Student: The target is the CPXCG motif-containing cysteine-rich protein.

Target sequence: MVSLALENKTIDCPYCGESNVIMVDTTAGSQEYVEDCEVCCQPILINVNVNNDEIVNLDVVREND

Starting minibinder: SAIRERARAILIDTFVLAKGPSQEEIANRTTEAMALLKAEDPERLLEVAESIANEVAEEFIRRNPSMSPLMRARNARRIRRKIMRYAEIVARKQ

This is the structural model for those sequences.
């Protein structure tokens, strides 16, 4: 079984306002990727800043904004 | 292959058949499927994962005919993207 080093984070969808849980791979360092909202399915751009394997900042914006 | 079909079955259960799985459950089961594919052929993991992601997304569409075409397409994209994200995470692990 692959060991998961994923951290559970709660965000608010910038389109519909609904709460979403995302899983972040802190071993990948600072990263930018897209998650689709679980409710409205619109693409959320996730910006994660990681320092010393800890999430220090997490921003979410609309993908085309 | 039997391994490919086992991985596909895990993902169908997770993304098409399951009732409201948590994001942690999705992560655990998807990475399990990717680990099987990686163990079988690590060089083809992303290729095979993409093929399976397309099949899973298509099955979602077939199983939800009462959902609007827009929402079916959006969910299909969400499923493909989620599967490929975990495939890429597993591909990076040594």
């Amino acid at each position: 079984m692959v060991s998961l080093a994923l951290e559970n984070k709660t965000i608010d969808c910038p389109y519909c306002g609904e709460s979403n849980v995302i899983m972040v791979d802190t071993t990948a360092g600072s990263q930018e990727y897209v998650e689709d909202c679980e409710v409205c399915c619109q693409p959320i751009l996730i910006n994660v800043n990681v320092n010393n394997d800890e999430i220090v900042n997490l921003d979410v914006v609309r993908e085309n904004d | 292959s039997a391994i490919r079909e086992r991985a596909r079955a895990i993902l169908i259960d997770t993304f098409v058949l399951a009732k409201g799985p948590s994001q942690e459950e999705i992560a655990n089961r998807t990475t399990e499927a990717m680990a099987l594919l990686k163990a079988e052929d690590p060089e083809r993991l992303l290729e095979v994962a993409e093929s399976i992601a397309n099949e899973v997304a298509e099955e979602f569409i077939r199983r939800n005919p009462s959902m609007s075409p827009l929402m079916r397409a959006r969910n299909a994209r969400r499923i493909r993207r989620k599967i490929m994200r975990y495939a890429e995470i597993v591909a990076r692990k040594q």

Tutor: Every structure and outcome discussed here is a computed prediction, not a measurement.

Student: The first trial mutates the binder from Y to E at position 86 and R to V at position 92. What happens?

Tutor: The variant is far inferior by the score to the starting design, which remains our template, the best design so far. In helix 4, binder Y86 grazes target L6 and M23, while binder R92 forms a salt bridge with target D25. The variant has no reliable placement, perhaps because it loses that bridge and brings negative charge toward an acidic surface.

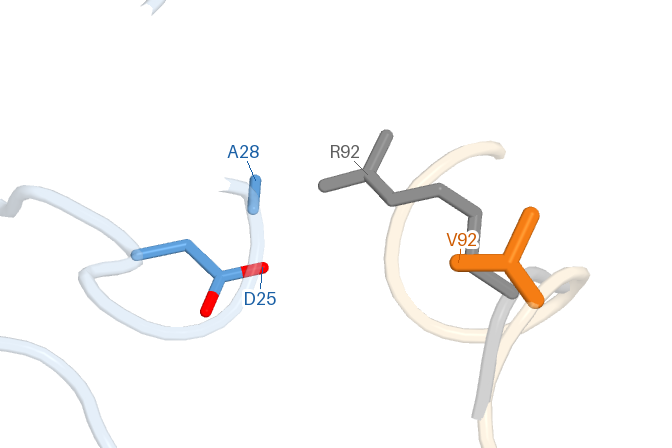
R to V at position 92, overlaid on the template's pose near target D25 and A28, with the old side chain gray, the new orange and the target blue. Only one of the repeated predictions is pictured each time, with dashes for its possible hydrogen bonds; a bond that most other predictions lack is treated as absent in the text.

Student: What about E to R at position 24, R to F at position 81 and I to L at position 89?

Tutor: That is inferior by the score. In helix 2, binder R24 adds a hydrogen bond to the backbone of target L6, and in helix 4, L89 adds packing against target L4. Binder F81 still rests on target V34 and D36 but cannot form arginine's salt bridge, and binder R92 loses its bridge too. Those losses may outweigh the gains.

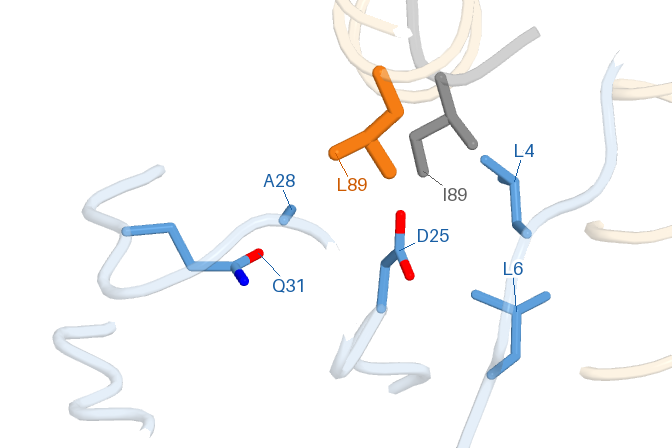
I to L at position 89, near target L4, L6 and D25.

Student: And Q to I at position 23 with Y to E at position 86?

Tutor: By the score, this pair is far inferior. Binder Q23, in helix 2, lies against target V21 and M23 and hydrogen-bonds to target E38. Isoleucine cannot make that bond, but the variant's placement is too uncertain to read new contacts.

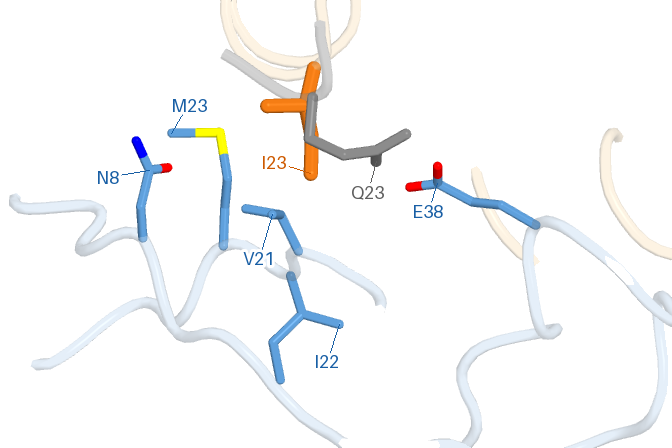
Q to I at position 23, near target V21, M23 and E38.

Student: What comes of D to N at position 41 and E to R at position 50?

Tutor: The result is superior by the score and becomes the template. Neither loop position 41 nor position 50 in helix 3 steadily touches the target, before or after, so their contacts do not explain it. A more positive binder may suit the acidic target.

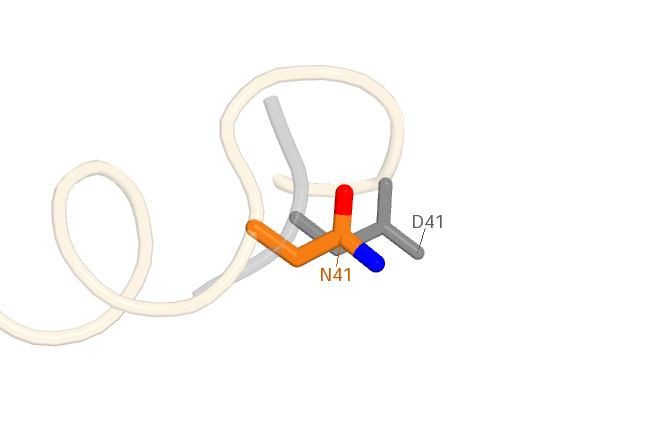
D to N at position 41, with no target residue close enough to draw.

Student: How about E to H at position 24, R to I at position 85 and I to V at position 89?

Tutor: Far inferior by the score, with no dependable docking. Binder R85, in helix 4, hydrogen-bonds to the target's Y33 and M23 backbone and pairs with its E35. Isoleucine can do none of this, although the other mutations may contribute.

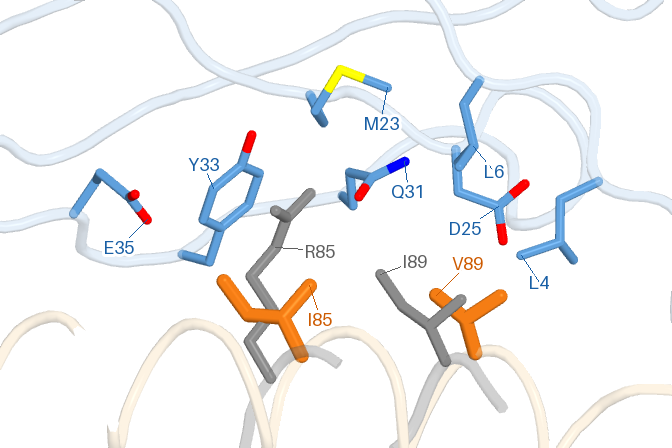
R to I at position 85 and I to V at position 89, near target M23, D25, Y33 and E35.

Student: E to L at position 24 with K to M at position 93?

Tutor: This trial is inferior by the score. Binder K93, in the terminal loop, bridges to target D25 and hydrogen-bonds to target T27; methionine offers only packing, against target V2 and L4. Binder L24 keeps little of the contact with target M23, and binder R85 loses its salt bridge.

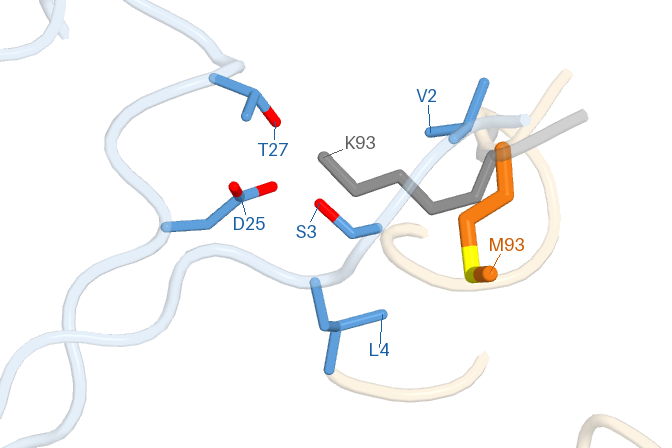
K to M at position 93, near target V2, L4, D25 and T27.

Student: What does Q to I at position 23 do alongside R to N at position 92?

Tutor: It gives a design far inferior by the score. Binder I23 keeps the packing on target V21 and M23 but loses target E38, and binder N92 no longer reaches target D25. The template's bridges from binder R78 and K82 to target E38 also disappear.

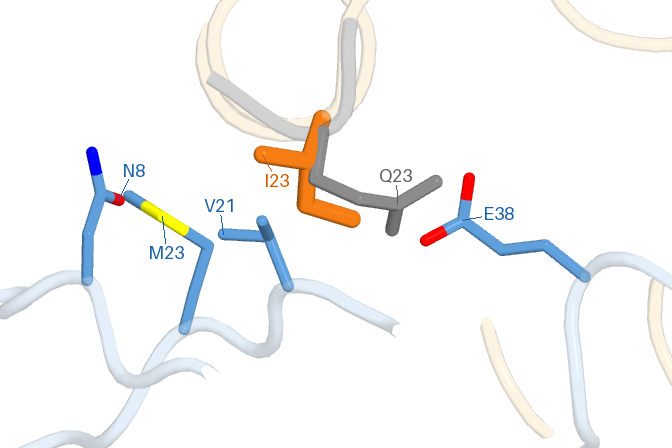
Q to I at position 23, beside target N8, V21, M23 and E38.

Student: And R to Y at position 85 with I to L at position 89?

Tutor: The score rates that far inferior. Binder Y85 abandons arginine's partners for target C41, suggesting a shifted binding mode. Binder L89 has no stable contact, and binder Q23 loses its hydrogen bond to target E38.

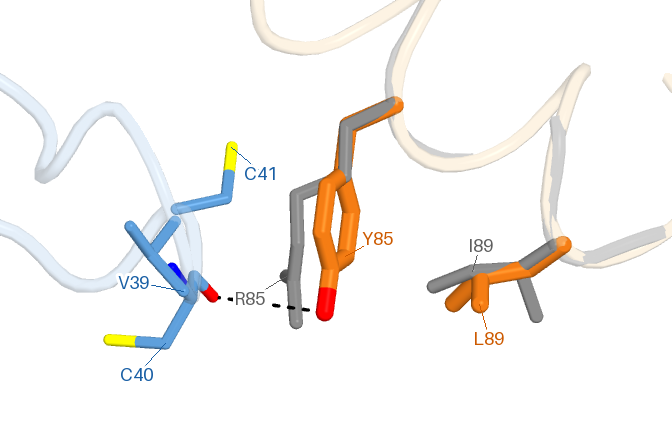
R to Y at position 85 and I to L at position 89, with the old binder overlaid on the new pose, near target V39, C40 and C41.

Student: What about R to A at position 81, R to E at position 85 and K to G at position 93?

Tutor: Together they are far inferior by the score, and no convincing complex emerges. They remove positive partners for target D36, E35 and D25 respectively, and the new glutamate might repel target E35.

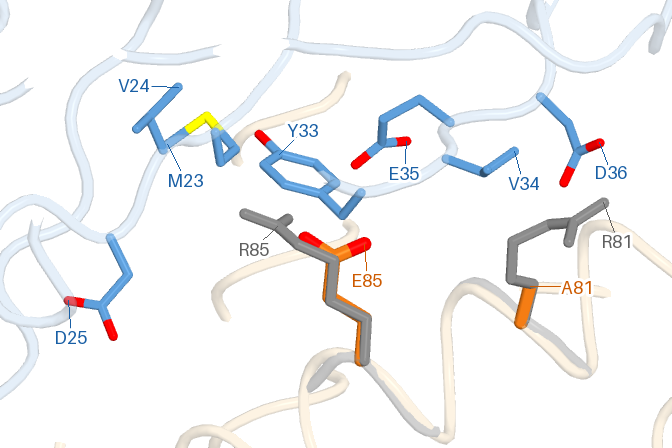
R to E at position 85 and R to A at position 81, overlaid on the template's pose near target Y33, E35 and D36.

Student: E to Y at position 24 and R to V at position 85?

Tutor: This variant is far inferior by the score, and its position on the target is unresolved. Short, nonpolar valine cannot reproduce arginine's polar bonds, a plausible cause that this pair does not isolate.

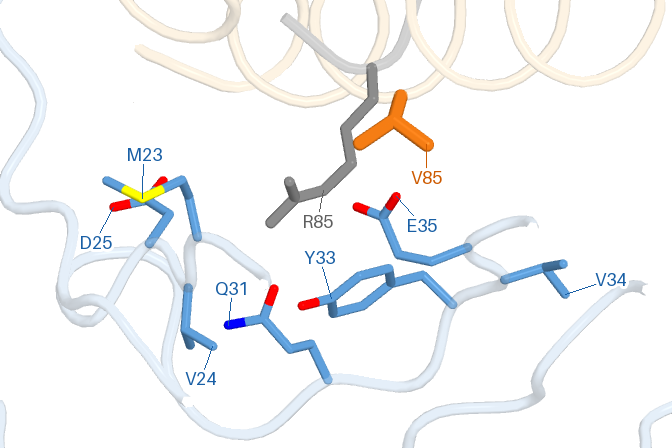
R to V at position 85, near target M23, Y33 and E35.

Student: How do A to F at position 27, M to L at position 71 and I to L at position 89 fare?

Tutor: They prove far inferior by the score. In the template, binder A27 in helix 2 skims target L6 and M23, while binder M71 and I89 in helix 4 touch target C41 and D25 respectively. Phenylalanine might crowd the interface, but there is no trustworthy pose to check.

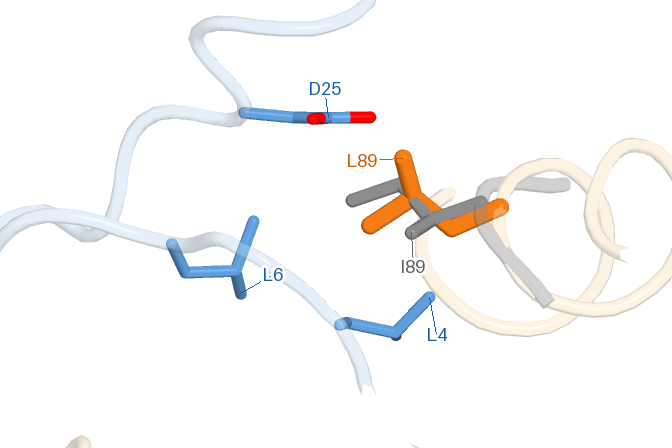
I to L at position 89, beside target L4, L6 and D25.

Student: And L to R at position 17 with K to L at position 82?

Tutor: By the score, far inferior. Position 17, in helix 1, makes no lasting target contact either way. Leucine at 82, in helix 4, gives up bridges to target E35 and E38, and binder R78 loses its own to target E38. Some packing appears elsewhere, and either mutation could be responsible for the drop.

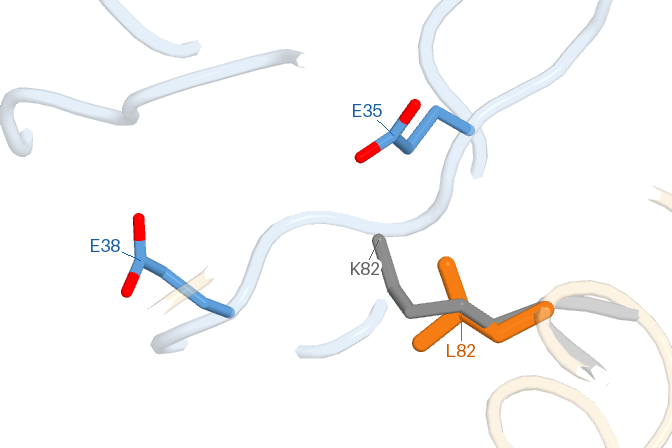
K to L at position 82, near target E35 and E38.

Student: R to F at position 81 with R to L at position 85?

Tutor: That pair is far inferior by the score and cannot be placed with confidence. Hydrophobic side chains replace the partners of target D36 and E35, and covering acids without compensating bonds is probably costly.

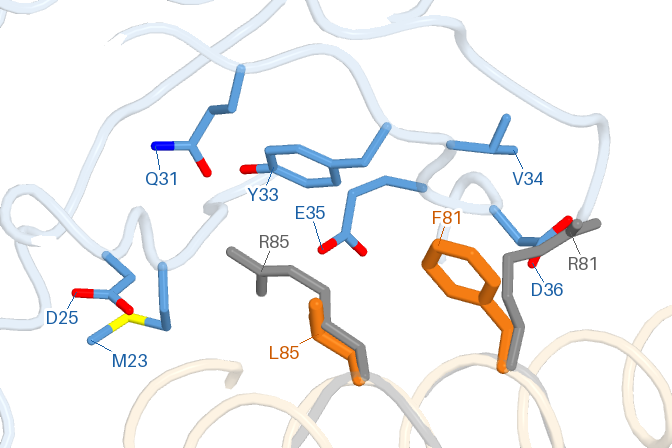
R to F at position 81 and R to L at position 85, overlaid on the template's pose near target V34, E35 and D36.

Student: What follows from E to M at position 24 and R to K at position 78?

Tutor: The design is about level by the score, so the template stays. Binder M24 still touches target M23. In helix 4, binder K78 preserves the packing on target D36 and the bridge to target E38, and also meets target C41. Keeping the charge seems sufficient here.

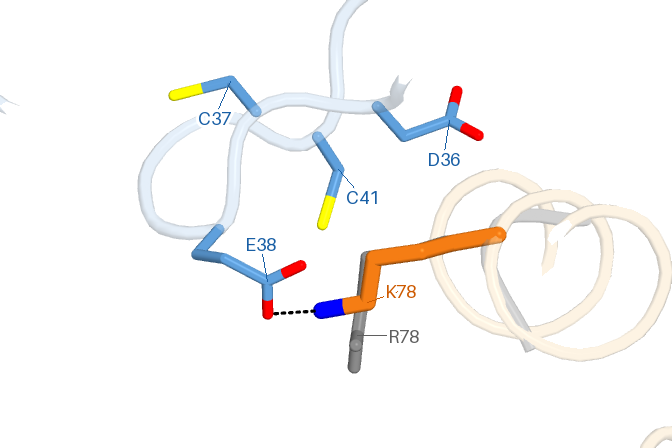
R to K at position 78, near target D36, E38 and C41.

Student: And E to R at position 24 with R to F at position 74?

Tutor: It comes out far inferior by the score. Binder R24 retains target M23, while binder F74, in helix 4, keeps target C41 but trades target Q42 for D36. Binder Q23 and K82 lose contacts with target E38. An aromatic ring may be a poor neighbor for that aspartate.

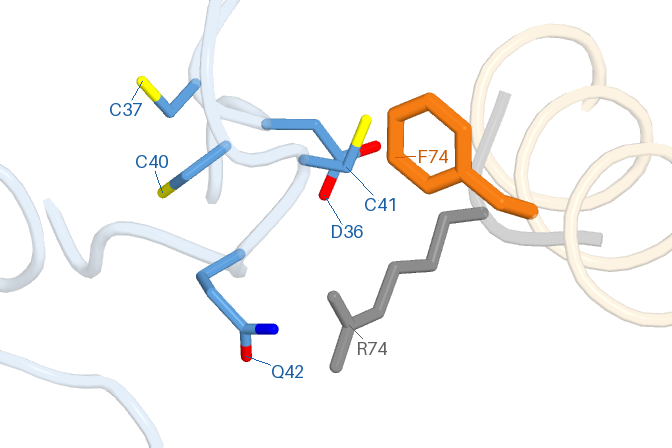
R to F at position 74, near target D36, C41 and Q42.

Student: How about A to S at position 35, I to S at position 89 and V to I at position 90?

Tutor: These are far inferior by the score. Position 35, in helix 2, still only brushes the target's N-terminus. Binder S89 and I90 both meet target L4, but target D25 loses its packing with position 89 and its bridge to binder R92. New hydrogen bonds from binder R74 and R78 apparently do not compensate.

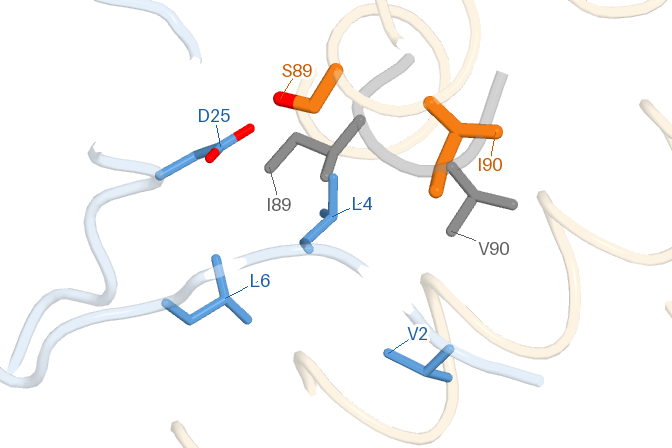
I to S at position 89 and V to I at position 90, near target V2, L4 and D25.

Student: Q to K at position 23, I to H at position 89 and K to H at position 93?

Tutor: The score marks this far inferior, and the docking is uncertain. Histidine is mostly neutral, so it would probably replace binder K93 poorly beside target D25, though all three mutations alter contact residues.

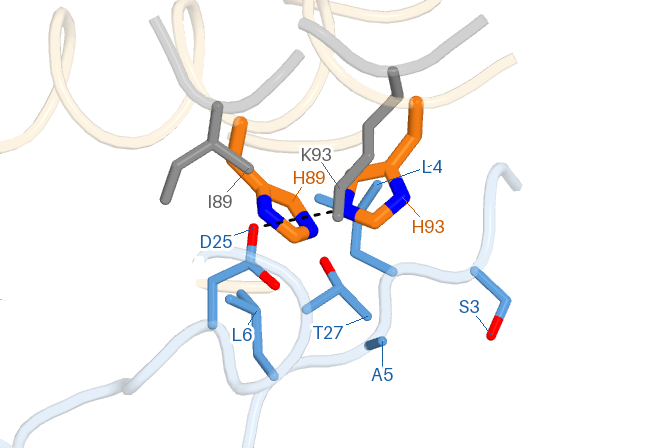
K to H at position 93 and I to H at position 89, near target L4, D25 and T27.

Student: What about E to V at position 24, N to R at position 75 and K to L at position 82?

Tutor: This combination is superior by the score, and all three enter the template. In helix 4, binder N75 hardly reaches target C41, whereas R75 lies against it and hydrogen-bonds to the backbone of target V39. Binder V24 keeps target M23. Binder Q23 leaves target M23 and E38 to bond with the target's E35 and V21 backbone. Binder L82 again forfeits lysine's bridges, so they appear dispensable in this setting. The new arginine may drive the gain, but it is never tested alone.

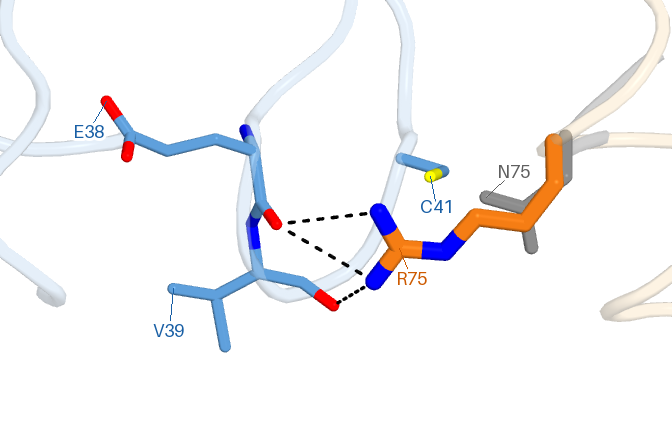
N to R at position 75, near target E38, V39 and C41.

Student: And T to W at position 31 with R to K at position 85?

Tutor: The pair is superior by the score and is carried forward. In helix 2, binder T31 touches target L4, while the larger tryptophan spans target S3 and L6. Binder K85 loses target Y33 but keeps the bonds to the target's M23 backbone and E35, suggesting that a positive hydrogen-bond donor is what matters. Binder N28 and I89 gain packing on target V2 and L6 respectively, while binder V24 and K93 lose some. Neither mutation can take sole credit.

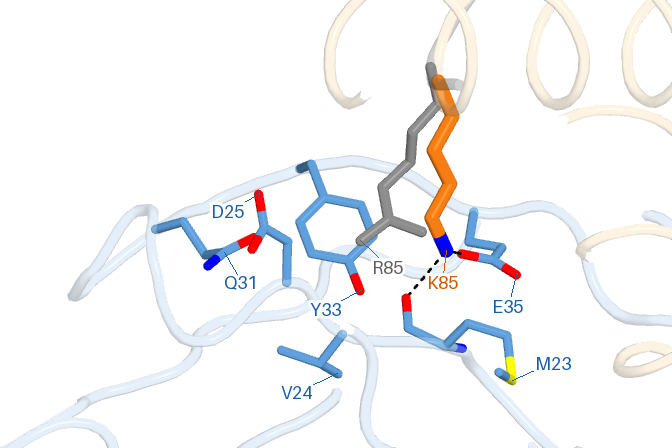
R to K at position 85, near target M23, Y33 and E35.

Student: Which design is best overall?

Tutor: That last one, far superior to the start by the score, with a confidently predicted interface. Its new residues are V24, W31, N41, R50, R75, L82 and K85.

Final sequence: SAIRERARAILIDTFVLAKGPSQVEIANRTWEAMALLKAENPERLLEVARSIANEVAEEFIRRNPSMSPLMRARRARRIRRLIMKYAEIVARKQ

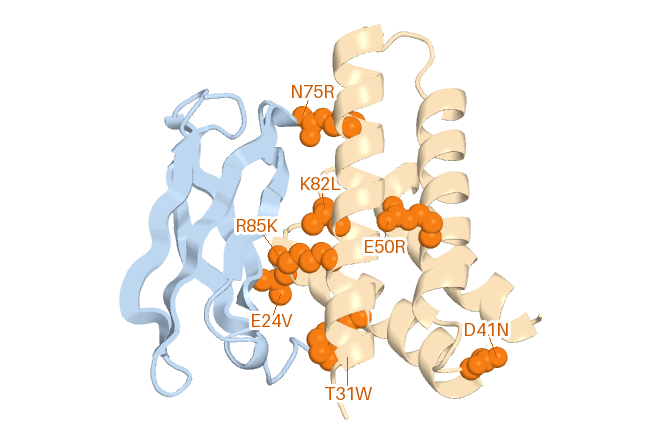
The final complex, with the target pale blue, the binder pale orange and side chains that differ from the start as orange spheres.

Student: So what does this target want from a binder?

Tutor: The predictions favor positive side chains along helix 4 and the following loop. Binder R77 and R81 pair with target D36, binder K85 with target E35, and binder R92 and K93 with target D25. Binder R74, R75 and R78 lay their long side chains around target C41, and lysine appears acceptable at 78.

On helix 2, they favor a hydrogen-bonding glutamine at 23 and accommodate a small residue at 27 against target M23. Hydrophobic binder W31, Y86 and I89 gather at target L6. Position 24 accepts valine or methionine, and 82 can lose its charge in some settings.

They disfavor uncharged or acidic residues at 85, glutamate at 86, replacing glutamine at 23, and removing the charge at 74, 81, 92 or 93. Because every trial combines mutations, these preferences for single positions remain inferences.